A protein surface built largely from β-strands poses a double chemical problem. Its exposed backbone amides and carbonyls need hydrogen-bond partners in precise positions, while the side chains around them, some aliphatic and some charged, need quite different neighbours. Such a surface, bordered by helix and loop, was presented by an isochorismatase family protein from Coprobacillus cateniformis, possibly a single domain of the full protein. The binder was a 122-residue nanobody. All structures and binding effects described here were computed, and none was measured.

The target sequence was: MLVYHLQTVIEKHYPNSFYETNLHHKLIESEITELVVCGMMTHIYIDTTVRAAKDYGYQITLISDGCATKDLEWNGVTLPATLIQNVYMASLNKKFANVILSSEIV

The starting nanobody was: QVQLQESGGGLVQAGGSLRLSCAASGTSFSLSSMGWYRQAPGKERELVASITSRGRTKYADSVKGRFTISRDNAKNTVYLQMNSLKPEDTAVYYCAVNRAIIIAGARIERYWGQGTQVTVSS

Predicted complex (target, then binder):
Amino acid sequence: MLVYHLQTVIEKHYPNSFYETNLHHKLIESEITELVVCGMMTHIYIDTTVRAAKDYGYQITLISDGCATKDLEWNGVTLPATLIQNVYMASLNKKFANVILSSEIV
Amino acid sequence: QVQLQESGGGLVQAGGSLRLSCAASGTSFSLSSMGWYRQAPGKERELVASITSRGRTKYADSVKGRFTISRDNAKNTVYLQMNSLKPEDTAVYYCAVNRAIIIAGARIERYWGQGTQVTVSS
């Protein structure tokens, strides 16, 4: 039986999908111990959610080409989105998640 | 369409062994957690063992040390080796796919096989 459950529609007020939500409780109820993560933005929602999920003990697969971010500005310098994407994927890979491309899904 | 086909059930004497197999199709098996559940008459279905896409396992306390879950990703198949079987292990055993996808929210997916009967006689 396939279950698509709108109870997983989380009203998030913070980037971390776990913070002040019932997400962890719902995953425990369903005996979930591993997550597949993608979406945007890489430097905010993805970064915070992956790190929190690792702290809860989940095994994480992060689909890098299913993630996107934007240019950032710091001290008058534009940081290109491609650089930001690469830095966050390199930072998250191995320590927090198994980062793969969608083409690696069999 | 996700399809799960269990096999390997049957009648066995207490202390004996059985190996259950579950072949999966119609899913991204390499990203899926697989599990074995069981349901005895008059009882709720319970998790027996699970294995993540990368091989991390979890077992119910009642089966630790006796049962081993494993997977063969090349064959899209998950196994449950059941040793030192007891009459209390008598149940219908179900294979399941468990998957959680975090995108803009969370989507939890569960797929079941038809089940295979395991009967352990004393």

Residues were numbered sequentially along each chain, without an antibody numbering scheme. In the starting model, CDR3 paired its backbone with the target's Thr8, Val36 and Cys38, while CDR1 and CDR2 made polar contacts around the target's Glu34 and Gln59. Each mutant was compared with its parent, the best design up to that point.

The first mutant carried A100V in CDR3 and was predicted to match the parent in binding the target. Ala100 had rested against the target's Ile32 and paired backbones with Val36. Valine kept both interactions and also reached the target's Leu27 and Leu35. The pocket evidently had room for a branched side chain, but filling it brought no net benefit, and the mutation was not retained.

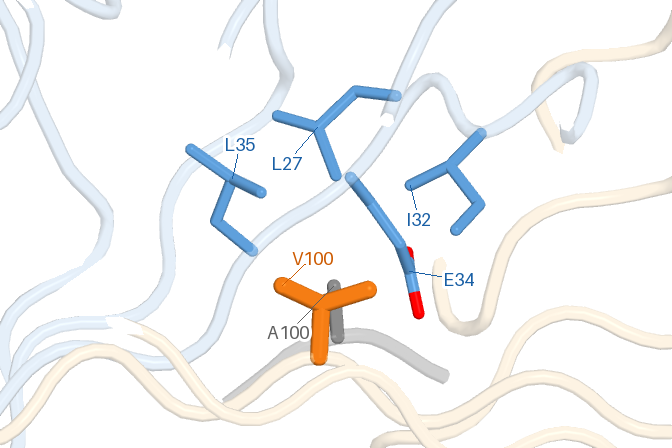
The A100V site with target residues Leu27, Ile32, Glu34 and Leu35, showing the old side chain in gray, the new one in orange and the target in blue. Dashes in these pictures mark polar contacts in a single prediction; the text counts only contacts that most of the models share.

For the S32T mutant, in CDR1, predicted affinity stayed level. Serine and threonine alike only grazed the target's Glu34, so the added methyl group probably had little to act upon. The parent was kept.

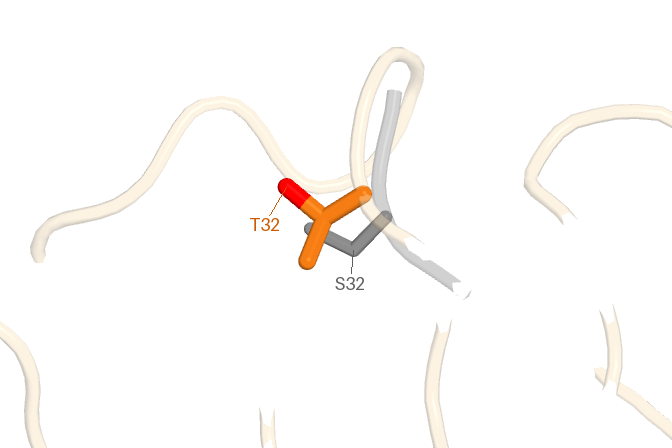
The S32T site, with no target residue near enough to be drawn.

R107V, in CDR3, produced no appreciable change in modelled binding and was set aside. Arg107 had made only glancing contact with the target's Thr8, whereas valine settled against Gln7. The positive charge therefore appeared dispensable.

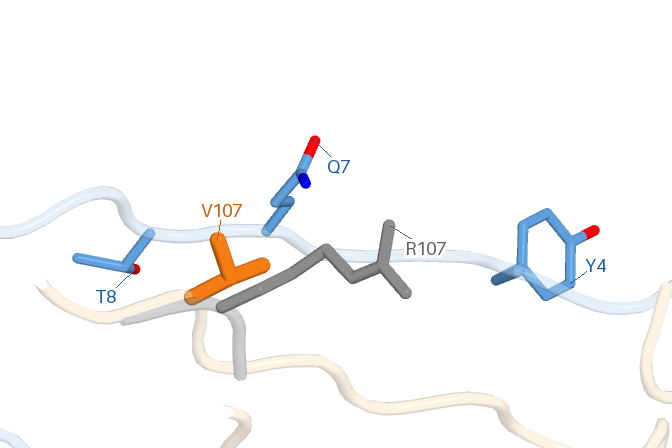
The R107V site with target residues Tyr4, Gln7 and Thr8.

The L31W mutation in CDR1 was predicted to hurt binding. Leu31 had lain against the target's Thr61 and Ile105, and tryptophan gave these up for Val36. The binder's Thr52 also lost its contacts with the target's Glu34 and Gln59. The rigid indole may have been too bulky to sit as leucine did, and leucine was retained.

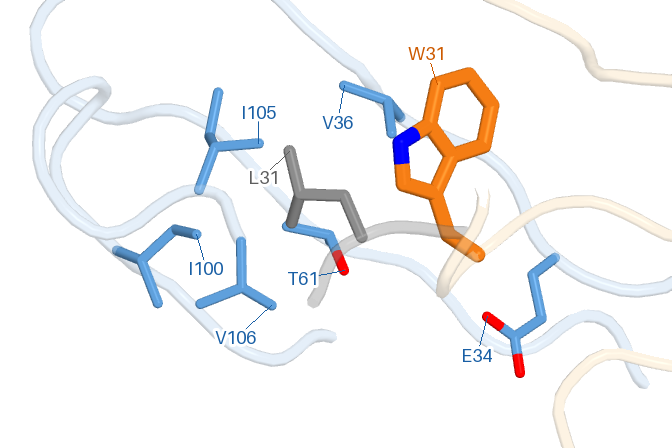
The L31W site with target residues including Val36, Thr61 and Ile105.

A mutant bearing T52Y in CDR2 was computed to bind about as well as the parent. Thr52 had touched the target's Glu34 and Gln59 and hydrogen-bonded to the latter. Tyrosine still touched both but bonded to the target's Thr33, while the binder's Arg56 lost its bond to the Thr33 backbone. This looked like an even exchange, and the parent stood.

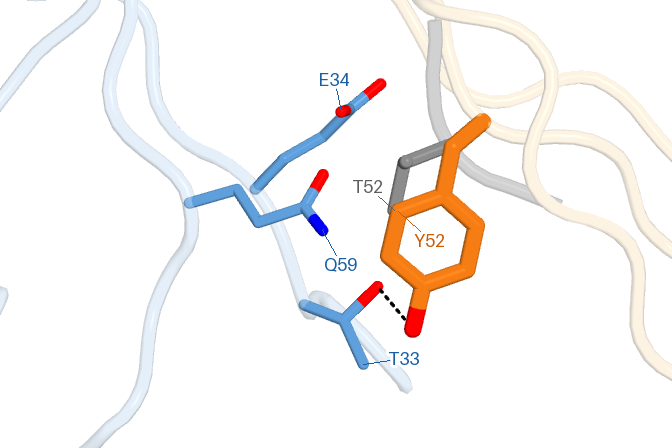
The T52Y site with target residues Thr33, Glu34 and Gln59.

With N98L, in CDR3, predicted affinity rose, and this mutant became the parent. Both side chains merely brushed the target's Ser30, Glu31 and Ile32, so direct contacts did not explain the gain. Elsewhere, the binder's Ala106 gained a backbone hydrogen bond with the target's Ile10, but that bond had also appeared in mutants that did not improve. Leucine may instead have helped to organise the base of the loop.

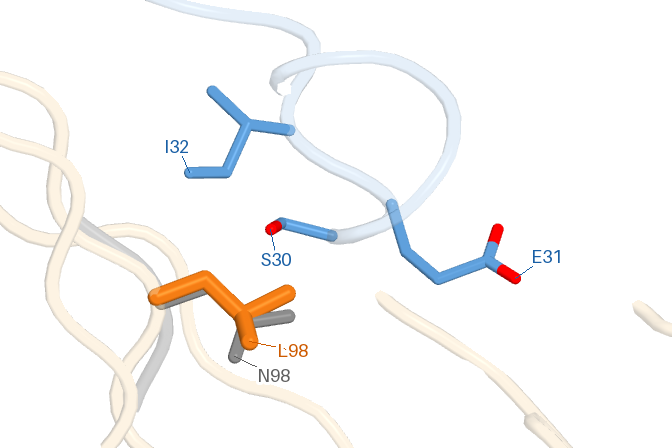
The N98L site with target residues Ser30, Glu31 and Ile32.

G105S, in CDR3, gave a weaker predicted binder and was not adopted. The backbone of Gly105 had hydrogen-bonded to the target's Tyr45. Serine lost that bond and only skimmed Val9, Ile10 and Tyr45. Glycine reaches backbone angles that other residues resist, which may have mattered for the loop conformation in this parent.

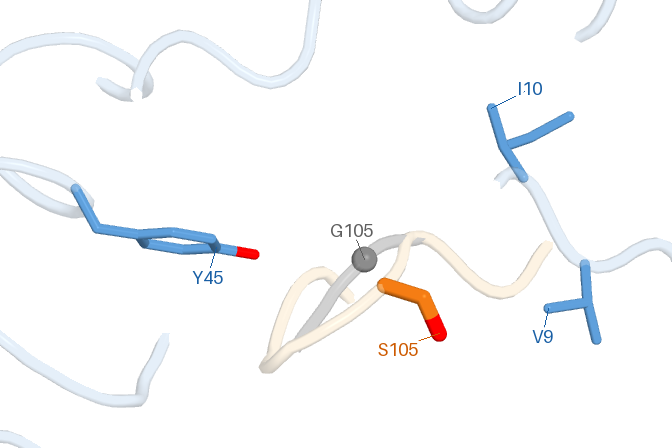
The G105S site with target residues Val9, Ile10 and Tyr45.

The R54F mutation in CDR2 was neutral for predicted binding, leaving the parent unchanged. Arg54 had leaned on the target's Gln59 and Asn98, and phenylalanine kept these neighbours while adding Glu34 and Ile60. The position seemed to need a broad contact surface more than a charge.

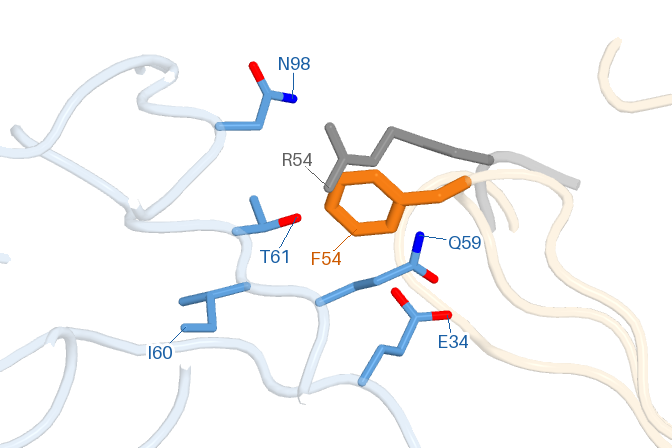
The R54F site with target residues including Glu34, Gln59, Ile60 and Asn98.

The mutant carrying R56K, also in CDR2, performed like the parent in the calculations. Arg56 had donated a hydrogen bond to the backbone of the target's Thr33, whereas lysine made no persistent contact. Arginine was kept, although its bond, probably competing with water, seemed to contribute little.

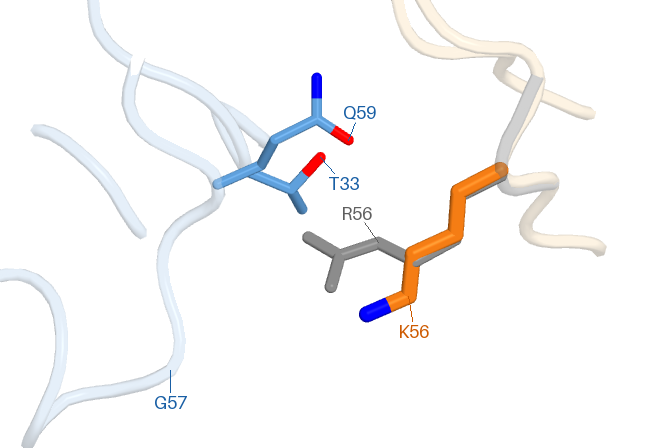
The R56K site with target residues Thr33, Gly57 and Gln59.

For R107E, in CDR3, predicted affinity fell, and the mutant was discarded. Glutamate preserved the contact that arginine made with the target's Gln7 in this parent and even added a hydrogen bond, so the contacts did not account for the loss. Since valine had been tolerated, a plausible cause was the new negative charge, which is costly to strip of water.

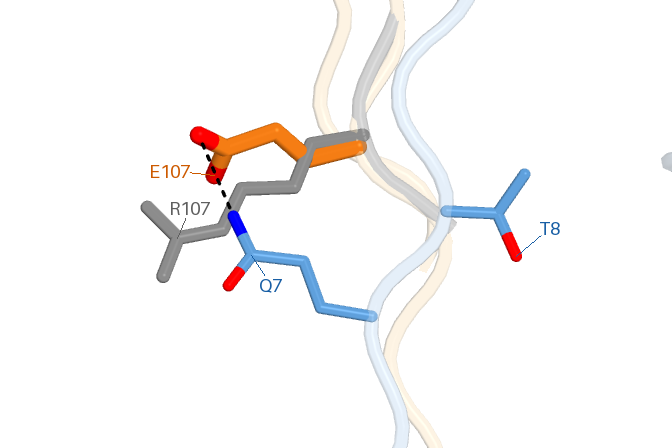
The R107E site with target residues Gln7 and Thr8.

Combining T52L in CDR2 with I102M and I108Q in CDR3 gave a far worse predicted binder, which was rejected. No reliable bound arrangement emerged, so only the parent's contacts could be examined. Thr52 had hydrogen-bonded to the target's Gln59, Ile102 had nestled against Leu35, Val37 and Tyr45, and Ile108 against Lys26, Leu27 and Ile32. Both isoleucines had also paired backbones with the target. Losing two β-branched, strand-favouring anchors could have undone this pairing, but no single mutation could be blamed.

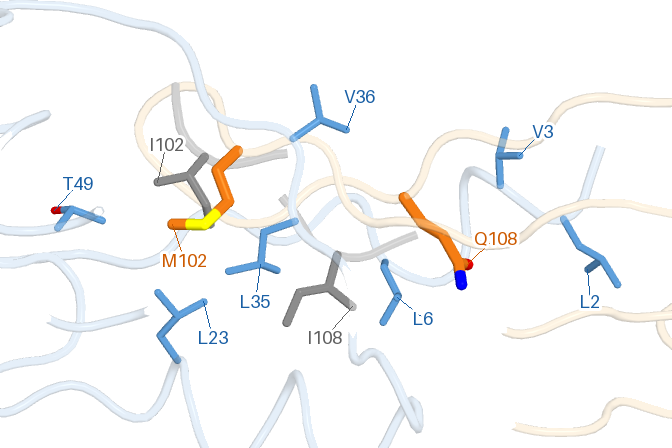
The I102M and I108Q sites with target residues including Leu6, Leu23, Leu35 and Val36.

The I103S mutation in CDR3 was predicted to help binding greatly, and the mutant became the new parent. Ile103 had touched the target's Cys38 and formed a backbone hydrogen bond to Tyr45. Serine kept only the Cys38 contact, and the binder's Ala106 lost its contacts with the target's Ile10 and Leu23. These losses offered no explanation for so large a gain. A small polar residue may simply have suited this part of the loop better than a bulky hydrophobic one.

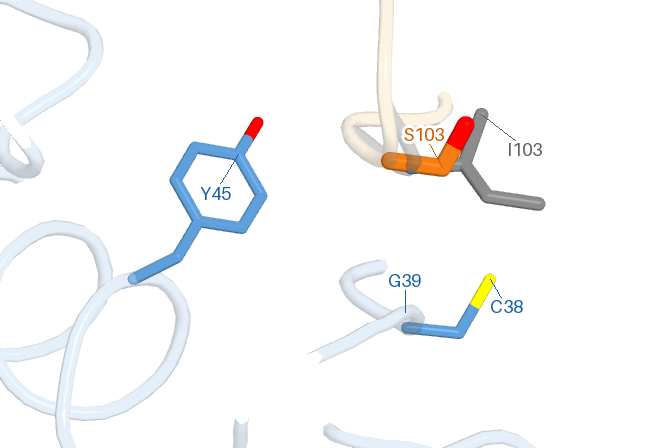
The I103S site with target residues Cys38, Gly39 and Tyr45.

A mutant with A106G in CDR3 fell short of the parent in modelled binding and was dropped. Ala106 had been in faint contact with the target's Val9 and Leu23, while glycine formed a backbone hydrogen bond with Ile10. The added flexibility and the missing methyl group may have cost more than that bond returned.

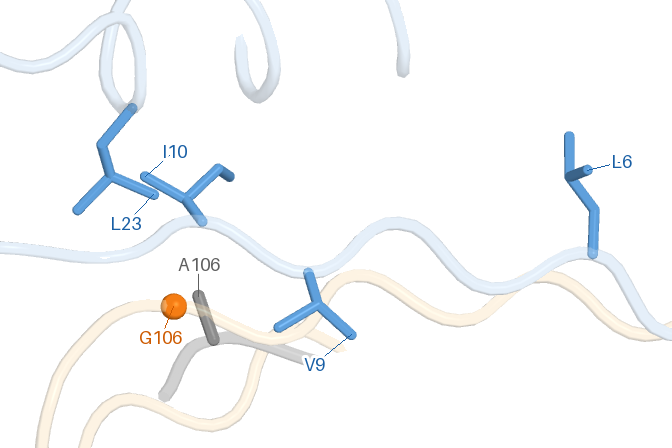
The A106G site with target residues Leu6, Val9, Ile10 and Leu23.

When L31F in CDR1 was combined with S103I and R107H in CDR3, predicted affinity fell sharply, and the parent was kept. Phe31 extended leucine's contact with the target's Ile105 to Ile100 and Glu104, but the binder's Ser30 lost its hydrogen bond to the backbone of the target's Val106. Residue 103 still touched the target's Cys38, and residue 107 remained peripheral. Reversal of the favourable I103S mutation was the likeliest cause, though the other two could have contributed.

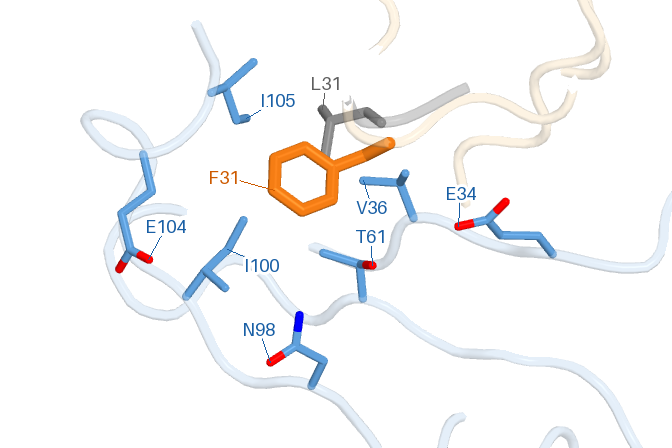
The L31F site with target residues including Ile100, Glu104 and Ile105.

S33N, in CDR1, yielded a much weaker predicted binder and went no further. Ser33 had hydrogen-bonded to the target's Glu34, but asparagine only skirted Ile32, Thr33 and Glu34. The binder's Tyr37 also lost its bond to the target's Glu31, as did Thr52 its bond to Gln59. The longer amide apparently could not reproduce the geometry of the hydroxyl and disturbed the surrounding polar network.

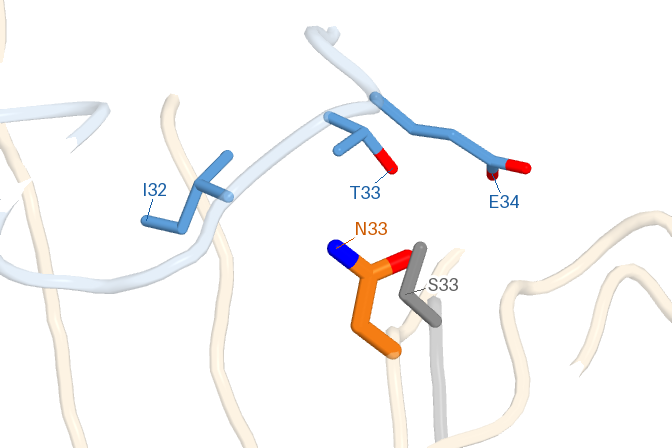
The S33N site with target residues Ile32, Thr33 and Glu34.

The R107I mutation in CDR3 had no clear effect on predicted binding and was not taken up on its own. Arginine had lightly touched the target's His5, and isoleucine was similarly loose against Gln7. As with valine, an uncharged branched residue was accommodated without evident gain.

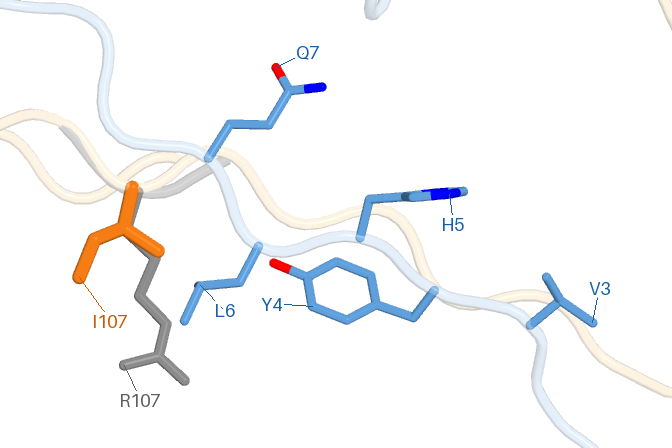
The R107I site with target residues including His5, Leu6 and Gln7.

A mutant joining R54F in CDR2 with G105S and R107I in CDR3 was predicted to outperform the parent and replaced it. Phe54 lay against the target's Gln59, Ile60 and Asn98, giving up arginine's hydrogen bond to the Ile60 backbone. Ile107 now rested on the target's Gln7, while Ser105, like glycine, made only light contact near Ile10. The binder's Ser103 and Ser33 gained backbone hydrogen bonds to the target's Lys12 and Glu34, respectively. Singly, R54F and R107I had been neutral and G105S unfavourable, so none could take the credit. G105S had, however, been tested beside Ile103, when Gly105 still bonded to the target's Tyr45, and the earlier I103S mutation may have removed its penalty.

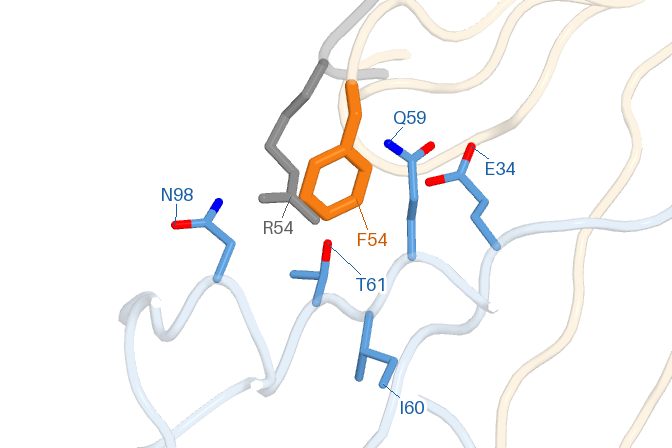
The R54F site with target residues including Gln59, Ile60 and Asn98.

This mutant, carrying R54F, N98L, I103S, G105S and R107I, was the best design overall. Its interface was modelled with confidence, and it was predicted to bind far better than the starting nanobody.

Its sequence was: QVQLQESGGGLVQAGGSLRLSCAASGTSFSLSSMGWYRQAPGKERELVASITSFGRTKYADSVKGRFTISRDNAKNTVYLQMNSLKPEDTAVYYCAVLRAIISASAIIERYWGQGTQVTVSS

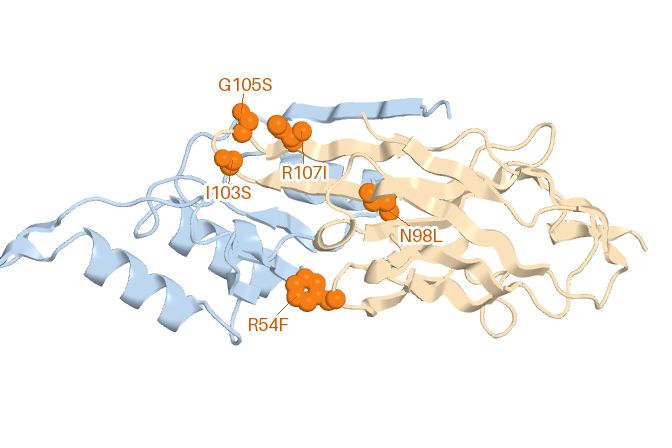
The final complex, with the target in pale blue, the binder in pale orange and the side chains that differed from the start as orange spheres.

Taken together, the predictions favoured a binder that satisfied the target's strand backbones. Binder residues Ala100 and Ile102 paired with the target's Val36 and Cys38, while Ala106, Ile108, Arg110 and Trp112 paired with Ile10, Thr8, Leu6 and Tyr4. The isoleucines at 102 and 108 also covered hydrophobic surface around the target's Leu23, Leu27, Leu35 and Val37, although neither was varied alone. Within CDR3, the models preferred leucine at 98, alanine over glycine at 106 and, most strongly, serine at 103, which in the final complex bonded to the target's Lys12 and the backbone of Cys38. Outside it, they favoured the short hydroxyl of Ser33 against the target's Glu34 and the aliphatic Leu31 against Thr61 and Ile105. Binder positions 32, 52, 54, 56 and 100 tolerated the single substitutions tried, and 107 accepted arginine or a branched aliphatic residue.

The predictions disfavoured tryptophan at binder position 31, asparagine at 33, isoleucine at 103, glutamate at 107 and the joint replacement of Thr52, Ile102 and Ile108. Serine at 105 was favoured only in company with Ser103, Phe54 and Ile107. Extra contacts were not in themselves enough, and the models responded best when CDR3 appeared to fit as a whole and the polar network around the target's Glu34 remained intact.